Changes to a minibinder against D-ribose pyranase

The binder covered a surface of D-ribose pyranase from Actinomycetes that consisted mostly of loops, with a few strand and helix residues. Every structure here was computed, and every statement about binding is a prediction from a modelled interface, not a measurement.

Target sequence: MRRHGILNSELARLINRLGHTDTWAVADCGLPIPASVPVVDLAVVFGVPRFAEVVDAVLAEVVVESGTIADSTPAVVREMLIDVPLVETPHDELKALLSGCSFVIRTGETTPYANVIFRSGVPF

Starting binder, 94 residues: GPSPELQEELRAIVEQIEEEMTEEEQAEFYAEVAREAEAEVLAAPYNPETEALKNVAYMLMGLAQGYELEDYLEGMTDREAELMIEALREKLAQ

Here is the predicted structure of the unmutated complex.
């Protein structure tokens, strides 16, 4: 039996390489991502997969200390993150933080500002 | 990023849209162009041109979501810029 339920090989590989305090993100389909940051593009069509589906899958397998979201993040997106300690920041600051991410997962989510930057925790 | 000329042309088109439309109208406009680009990608054989148009579709949806053109320019190719310009101009002419 696998220790984590991520079938996508590239995503599983990137998650397995995360160190304590590394950052990584789950993003809507339109988030501008710096060219230097690896992207796992899961978007199939607009709206698929949804942000919540991807977040739920990755958080079932990965321990996170916190998530950073833009202060403009809609309530519906915040509800998808209710069990994650959240730090809010202006979107311009969130954009600046993306360049330091180990990778970004692009979903098909079309809801504006459906993005979270996770900080990896310790699995103990 | 795209050539300076393509960047200037894109900025001028986006500025025109900002002058002529409310924020709500802009979001609807960009979403429509994005979905038209998506439909074109899905109808076409898989090839490098399709990949460029797919990237344009996501950037157009990003503009609909309220992200800024400037945030895409660094990573945009000349071909992606040309396709975006064509899509926007064609839609504006309607």
């Amino acid at each position: 039996m696998r220790r984590h339920g991520i079938l996508n090989s590239e995503l599983a590989r990137l998650i397995n390489r995360l160190g304590h305090t590394d950052t990584w993100a789950v993003a809507d389909c339109g988030l501008p991502i710096p060219a230097s940051v690896p992207v796992v593009d899961l978007a199939v069509v607009f709206g698929v997969p949804r942000f919540a589906e991807v977040v739920d899958a990755v958080l079932a397998e990965v321990v996170v200390e916190s998530g950073t979201i833009a202060d403009s993040t809609p309530a519906v997106v915040r509800e998808m993150l209710i069990d994650v300690p959240l730090v809010e920041t202006p979107h311009d600051e969130l954009k600046a933080l993306l360049s330091g991410c180990s990778f970004v997962i692009r979903t098909g989510e079309t809801t504006p500002y459906a993005n979270v930057i996770f900080r990896s925790g310790v699995p103990f | 990023g795209p050539s300076p000329e393509l960047q200037e042309e894109l900025r001028a088109i986006v500025e025109q849209i900002e002058e002529e439309m409310t924020e709500e109208e802009q979001a609807e406009f960009y979403a429509e162009v994005a979905r038209e680009a998506e439909a074109e990608v899905l109808a076409a054989p898989y090839n490098p041109e399709t990949e460029a148009l797919k990237n344009v579709a996501y950037m157009l949806m990003g503009l609909a979501q309220g992200y800024e053109l400037e945030d895409y320019l660094e990573g945009m190719t000349d071909r992606e810029a040309e396709l975006m310009i064509e899509a926007l101009r064609e839609k504006l002419a309607q």

The first mutant combined Arg35→Tyr and Glu38→Gln in the binder's second helix. Both original residues lay against target Phe46, and Glu38 hydrogen-bonded to its backbone. With these changes, the binder was predicted to hold the target more firmly, and both were kept. Those contacts persisted and Gln38 also reached target Val45, although binder Gly66 lost a backbone hydrogen bond to target Tyr113. Fuller coverage of this nonpolar patch may have helped, but neither change was tested alone.

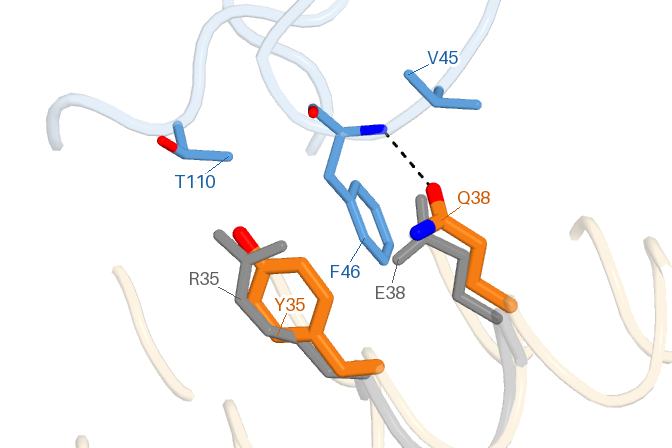
Arg35→Tyr and Glu38→Gln, with old side chains in gray, new ones in orange, and target Val45, Phe46 and Thr110 in blue. Only one of the repeated predictions is pictured each time, with dashes for its possible hydrogen bonds; the text goes by what most predictions agree on, which may be fewer bonds.

Met61→Asn changed a third-helix residue that touched target Cys29, Phe46 and Thr110. This mutant was modelled as a severely compromised binder and was dropped. It could not be placed reliably on the target, so its contacts were unknown. A short polar amide was probably a poor substitute for a long nonpolar chain.

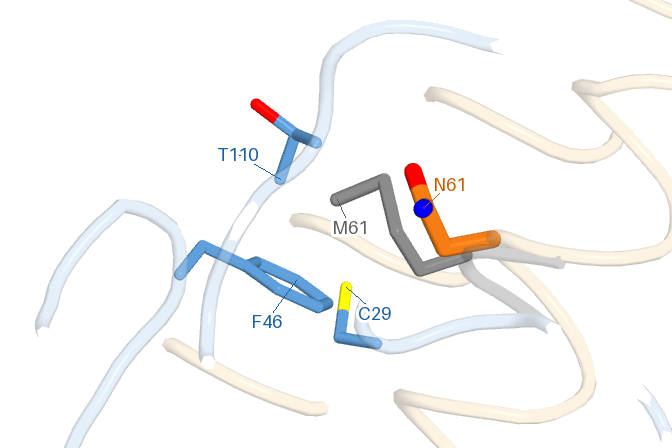
Met61→Asn beside target Cys29, Phe46 and Thr110.

Tyr46→Pro altered a binder loop residue that had no lasting contact with the target. The computed verdict was a gain, and the change was kept. Proline made no lasting contact either, so the contacts did not explain the result. Its restricted backbone may have steadied the loop.

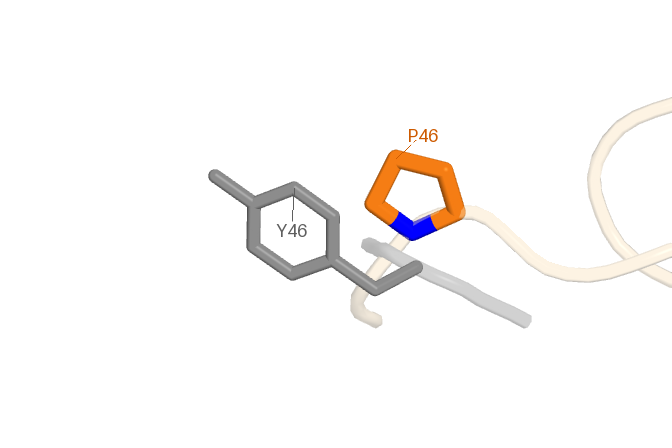
Tyr46→Pro, with no target residue near enough to draw.

Met61→Thr replaced the methionine lying against target Cys29, Phe46 and Thr110. With it, the binder was predicted to hold the target far less firmly, and methionine stayed. Thr61 reached Cys29 and Phe46 but not Thr110. Binder Gln65 gained a hydrogen bond to the target Thr111 backbone, but target Phe46 lost its hydrogen bond from binder Gln38 and its contact with binder Ala57. The short, branched side chain apparently loosened the surrounding fit.

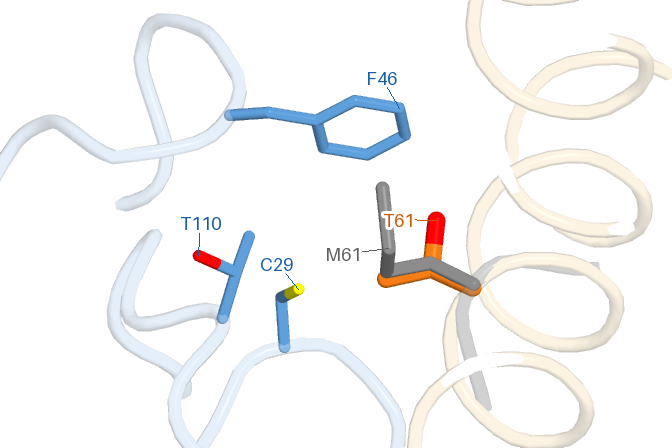
Met61→Thr beside target Cys29, Phe46 and Thr110.

Tyr35→Leu came with Lys54→Glu in the third helix. In the best design so far, Tyr35 touched target Phe46 and Lys54 formed a salt bridge with target Asp41. The mutant behaved in the prediction as a compromised binder and was set aside. Leu35 still met Phe46, but Glu54 put a negative charge near Asp41. Binder Tyr58 left Asp41 for target Cys29 and Phe46, while binder Gln65 gained a hydrogen bond to the target Thr111 backbone. Charge repulsion was a plausible cause, though the leucine could have contributed.

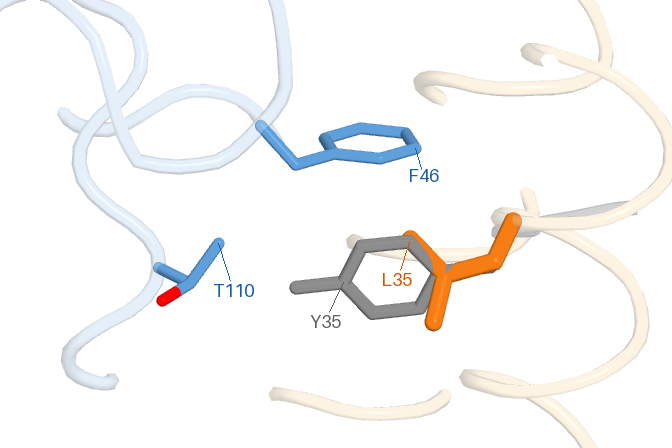
Tyr35→Leu beside target Phe46 and Thr110.

Leu42→Glu in the second helix was paired with Tyr58→Phe in the third. Leu42 only grazed target Val45, whereas Tyr58 hydrogen-bonded to target Asp41 and rested against it, Ala43 and Arg106. The predicted verdict was a loss, and neither change was kept. Glu42 remained peripheral, and Phe58 traded Asp41 for target Cys29 and Phe46. Losing the hydroxyl's hydrogen bond may have mattered, but its effect was not isolated.

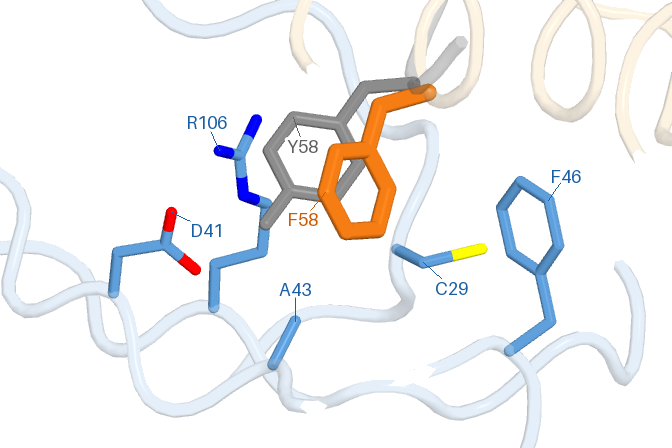
Tyr58→Phe among target Cys29, Asp41, Ala43, Phe46 and Arg106.

Met61→Tyr was combined with the loop change Gly66→Leu. Met61 contacted target Cys29, Phe46 and Thr110, and Gly66 just brushed target Tyr113. With this pair, the binder was expected to hold the target less firmly, and both were discarded. The new residues had the same partners as the old, leaving the loss unexplained by contacts. A rigid ring may have fitted less well, or the loop may have needed glycine's flexibility.

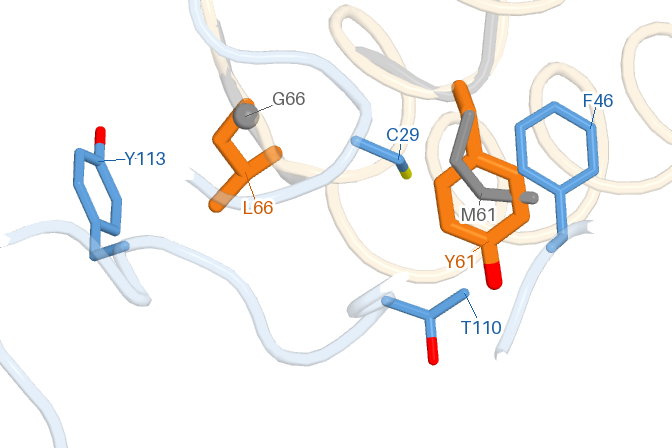
Met61→Tyr and Gly66→Leu with target Cys29, Phe46, Thr110 and Tyr113.

Tyr35→Arg restored the starting residue where tyrosine leaned on target Phe46. The mutant was modelled as roughly equivalent to the best design so far, and Tyr35 stayed. Arg35 hardly reached Phe46, while binder Tyr58 gained contact with it. This suggested that the first mutant's gain owed more to Gln38 than to Tyr35.

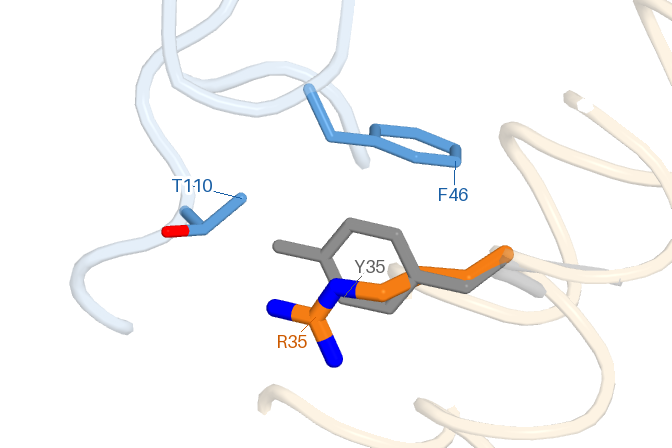
Tyr35→Arg beside target Phe46 and Thr110.

Gln65→Met changed a third-helix residue that hydrogen-bonded to the backbone of target Gly30, Glu109 and Thr110 and lay against Thr110 and Pro112. The computed verdict was about neutral, and the change was not adopted. Met65 gave up the hydrogen bonds and rested on target Asp28, Thr110 and Pro112. Nonpolar contact apparently made up for them.

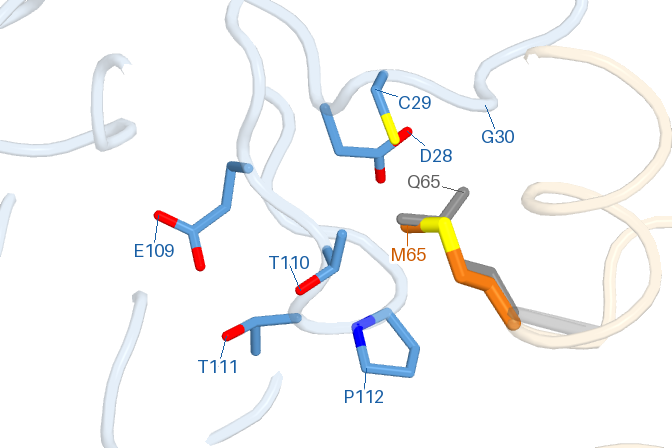
Gln65→Met among target Asp28, Gly30, Glu109, Thr110 and Pro112.

Gln65→Phe put a ring in place of the same backbone-bonding amide. With it, the binder was predicted to hold the target more firmly, and Phe65 was carried forward. The ring covered target Asp28, Cys29, Thr110 and Pro112. Binder Tyr67 gained a hydrogen bond to the target Tyr113 backbone, while binder Met61 lost touch with Thr110. A broad nonpolar face probably filled the space between these target loops better than either flexible chain.

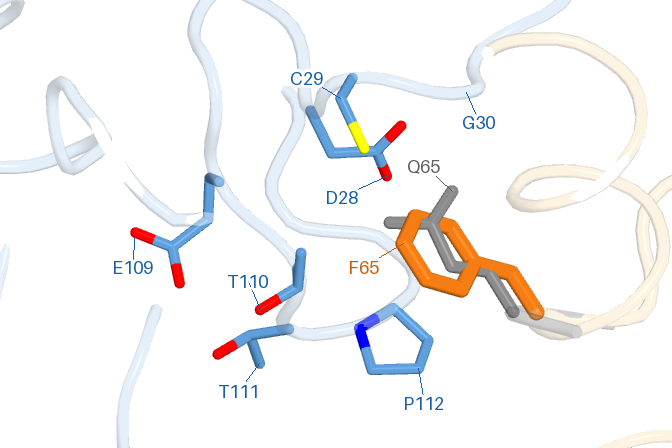
Gln65→Phe among target Asp28, Cys29, Gly30, Thr110 and Pro112.

Phe65→His exchanged the ring covering target Asp28, Cys29, Thr110 and Pro112 for a smaller, polar one. The mutant emerged as a weaker predicted binder, so Phe65 remained. His65 hydrogen-bonded to the Thr110 backbone but no longer touched Cys29. Of the residues tried here, only phenylalanine settled against Cys29, suggesting that nonpolar coverage was worth more than hydrogen bonding.

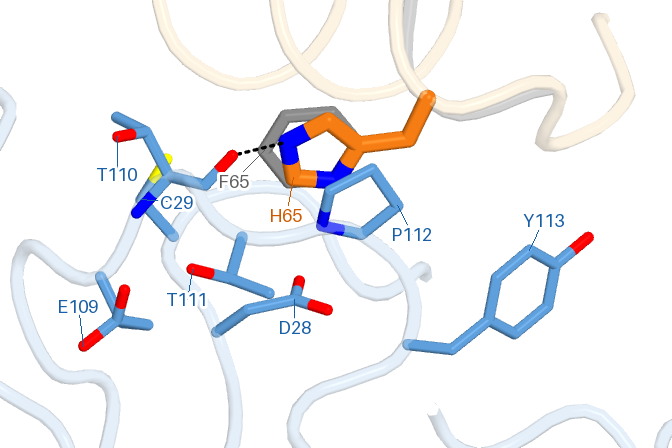
Phe65→His among target Asp28, Cys29, Thr110 and Pro112.

Glu68→Arg reversed the charge of a binder loop residue that skimmed target Lys95. The predicted verdict was essentially neutral, and Glu68 stayed. Arg68 brought a positive charge close to the lysine without evident cost, perhaps because both flexible side chains could turn toward water.

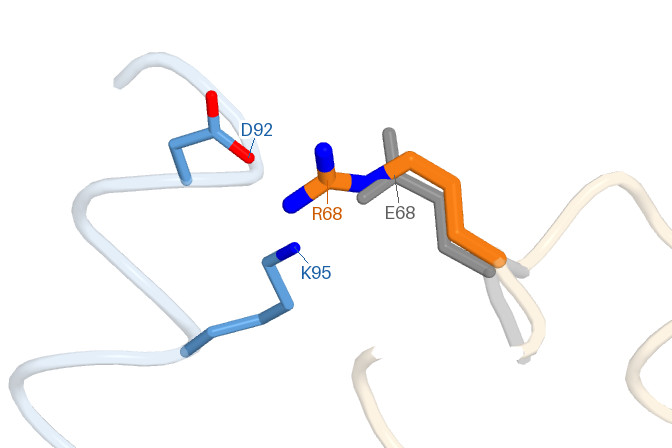
Glu68→Arg near target Asp92 and Lys95.

Asp71→Gly, in the fourth helix, replaced a residue that touched target Pro32 and Lys95 and formed a salt bridge with the latter. With glycine, the binder was computed to hold the target less firmly, and Asp71 was retained. Only a faint contact with Pro32 survived. The missing salt bridge was a likely cause, and glycine may also have destabilized the helix.

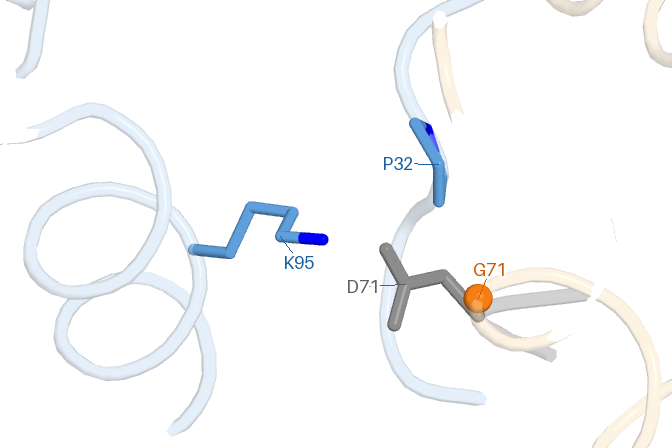
Asp71→Gly beside target Pro32 and Lys95.

Gln38→Asn shortened the side chain that touched target Val45 and Phe46 and hydrogen-bonded to the Phe46 backbone. The mutant was modelled as a compromised binder and was dropped. Asn38 still touched Phe46 but lost Val45 and the hydrogen bond, and binder Ala57 parted from Phe46. Since the amide was unchanged, reach seemed to be what mattered.

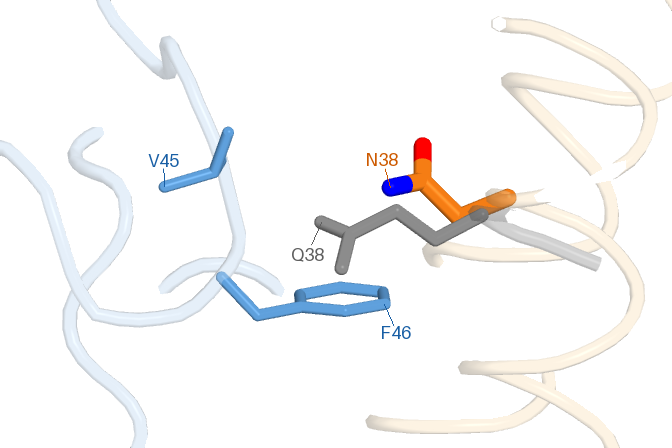
Gln38→Asn beside target Val45 and Phe46.

Tyr67→Leu changed a binder loop residue seated among target Asp28, Gly30, Leu31, Pro32, His91 and Tyr113, with hydrogen bonds to Asp28, Asn115 and the Tyr113 backbone. The computed verdict was a large loss, and Tyr67 stayed. Leu67 touched only Pro32, His91 and Tyr113 and made none of those bonds. New contacts from binder Tyr58 to target Cys29 and from binder Phe65 to target Gly30 did not compensate. The pocket probably suited both tyrosine's ring and its hydroxyl.

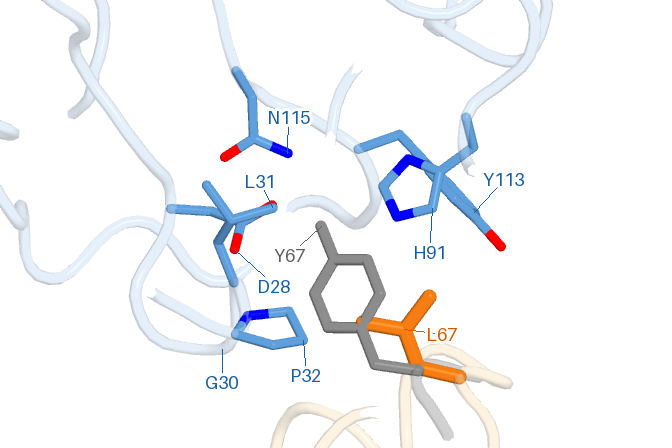
Tyr67→Leu among target Asp28, Pro32, His91, Tyr113 and Asn115.

Tyr35→Arg again replaced the ring beside target Phe46, this time with Phe65 in the binder. In the prediction, the mutant behaved much like the best design so far, which kept Tyr35. Arg35 made only glancing contact with target Phe46 and Thr110, so close contact from this position appeared dispensable.

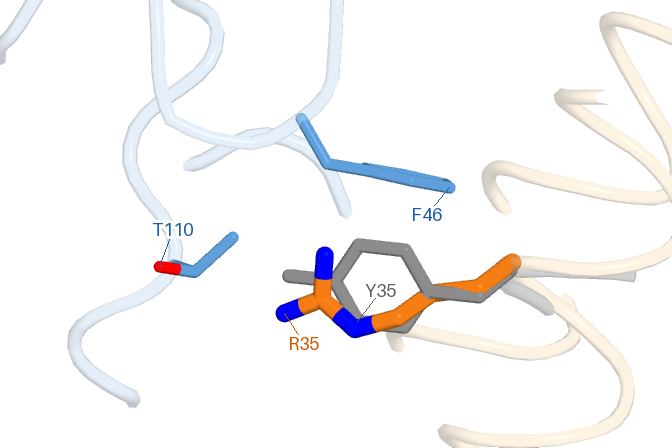
Tyr35→Arg near target Phe46 and Thr110.

Ala57→Ile in the third helix came with Asp71→Trp. Ala57 touched target Phe46, while Asp71 met target Pro32 and paired with Lys95. The predicted verdict was a large loss, and neither change was kept. Ile57 still touched Phe46, but binder Gln38 lost target Val45. Trp71 lay against target Pro32, His91 and Lys95 without a salt bridge. Crowding near Phe46, the lost charge pair, or both could have been responsible.

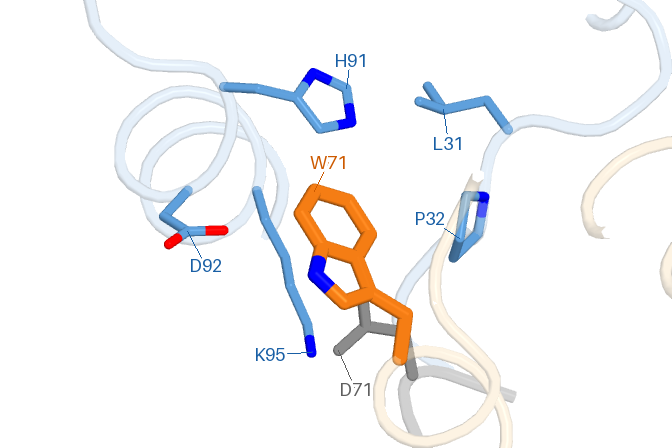
Asp71→Trp among target Leu31, Pro32, His91, Asp92 and Lys95.

The best design overall carried Arg35→Tyr, Glu38→Gln, Tyr46→Pro and Gln65→Phe. It was predicted to bind far better than the start, and its interface was modelled with confidence.

Final binder: GPSPELQEELRAIVEQIEEEMTEEEQAEFYAEVAYEAQAEVLAAPPNPETEALKNVAYMLMGLAFGYELEDYLEGMTDREAELMIEALREKLAQ

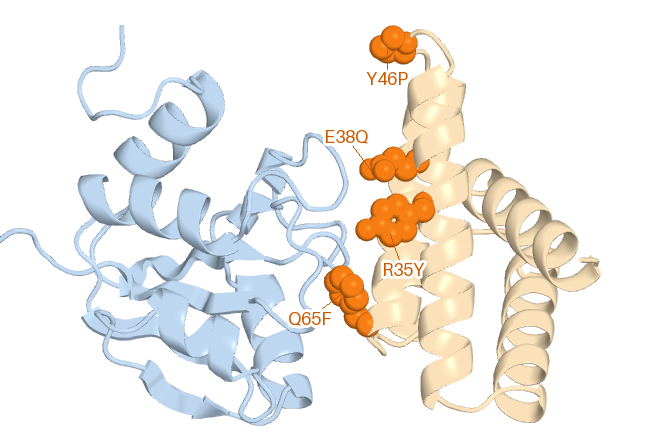
The final complex, with the target in pale blue, the binder in pale orange, and side chains that differ from the start as orange spheres.

The predictions favored a binder that filled the spaces between the target's loops with a long, flexible, nonpolar Met61 against Cys29 and Phe46, an aromatic Phe65 spanning Cys29 to Pro112, and Tyr67 hydrogen-bonded to Asp28 and Asn115. Near target Phe46, they favored a side chain at binder position 38 long enough to reach the backbone, as glutamine was. They also favored an acidic residue at 71 facing target Lys95, and proline in the binder loop at 46. Less certainly, because the evidence came from paired changes, they favored a small Ala57, and Lys54 and Tyr58 facing target Asp41. Binder positions 35 and 68 tolerated arginine. The changes to avoid, by these predictions, were short polar residues at 61, leucine at 67, histidine at 65, a shorter amide at 38, and removal of either salt bridge.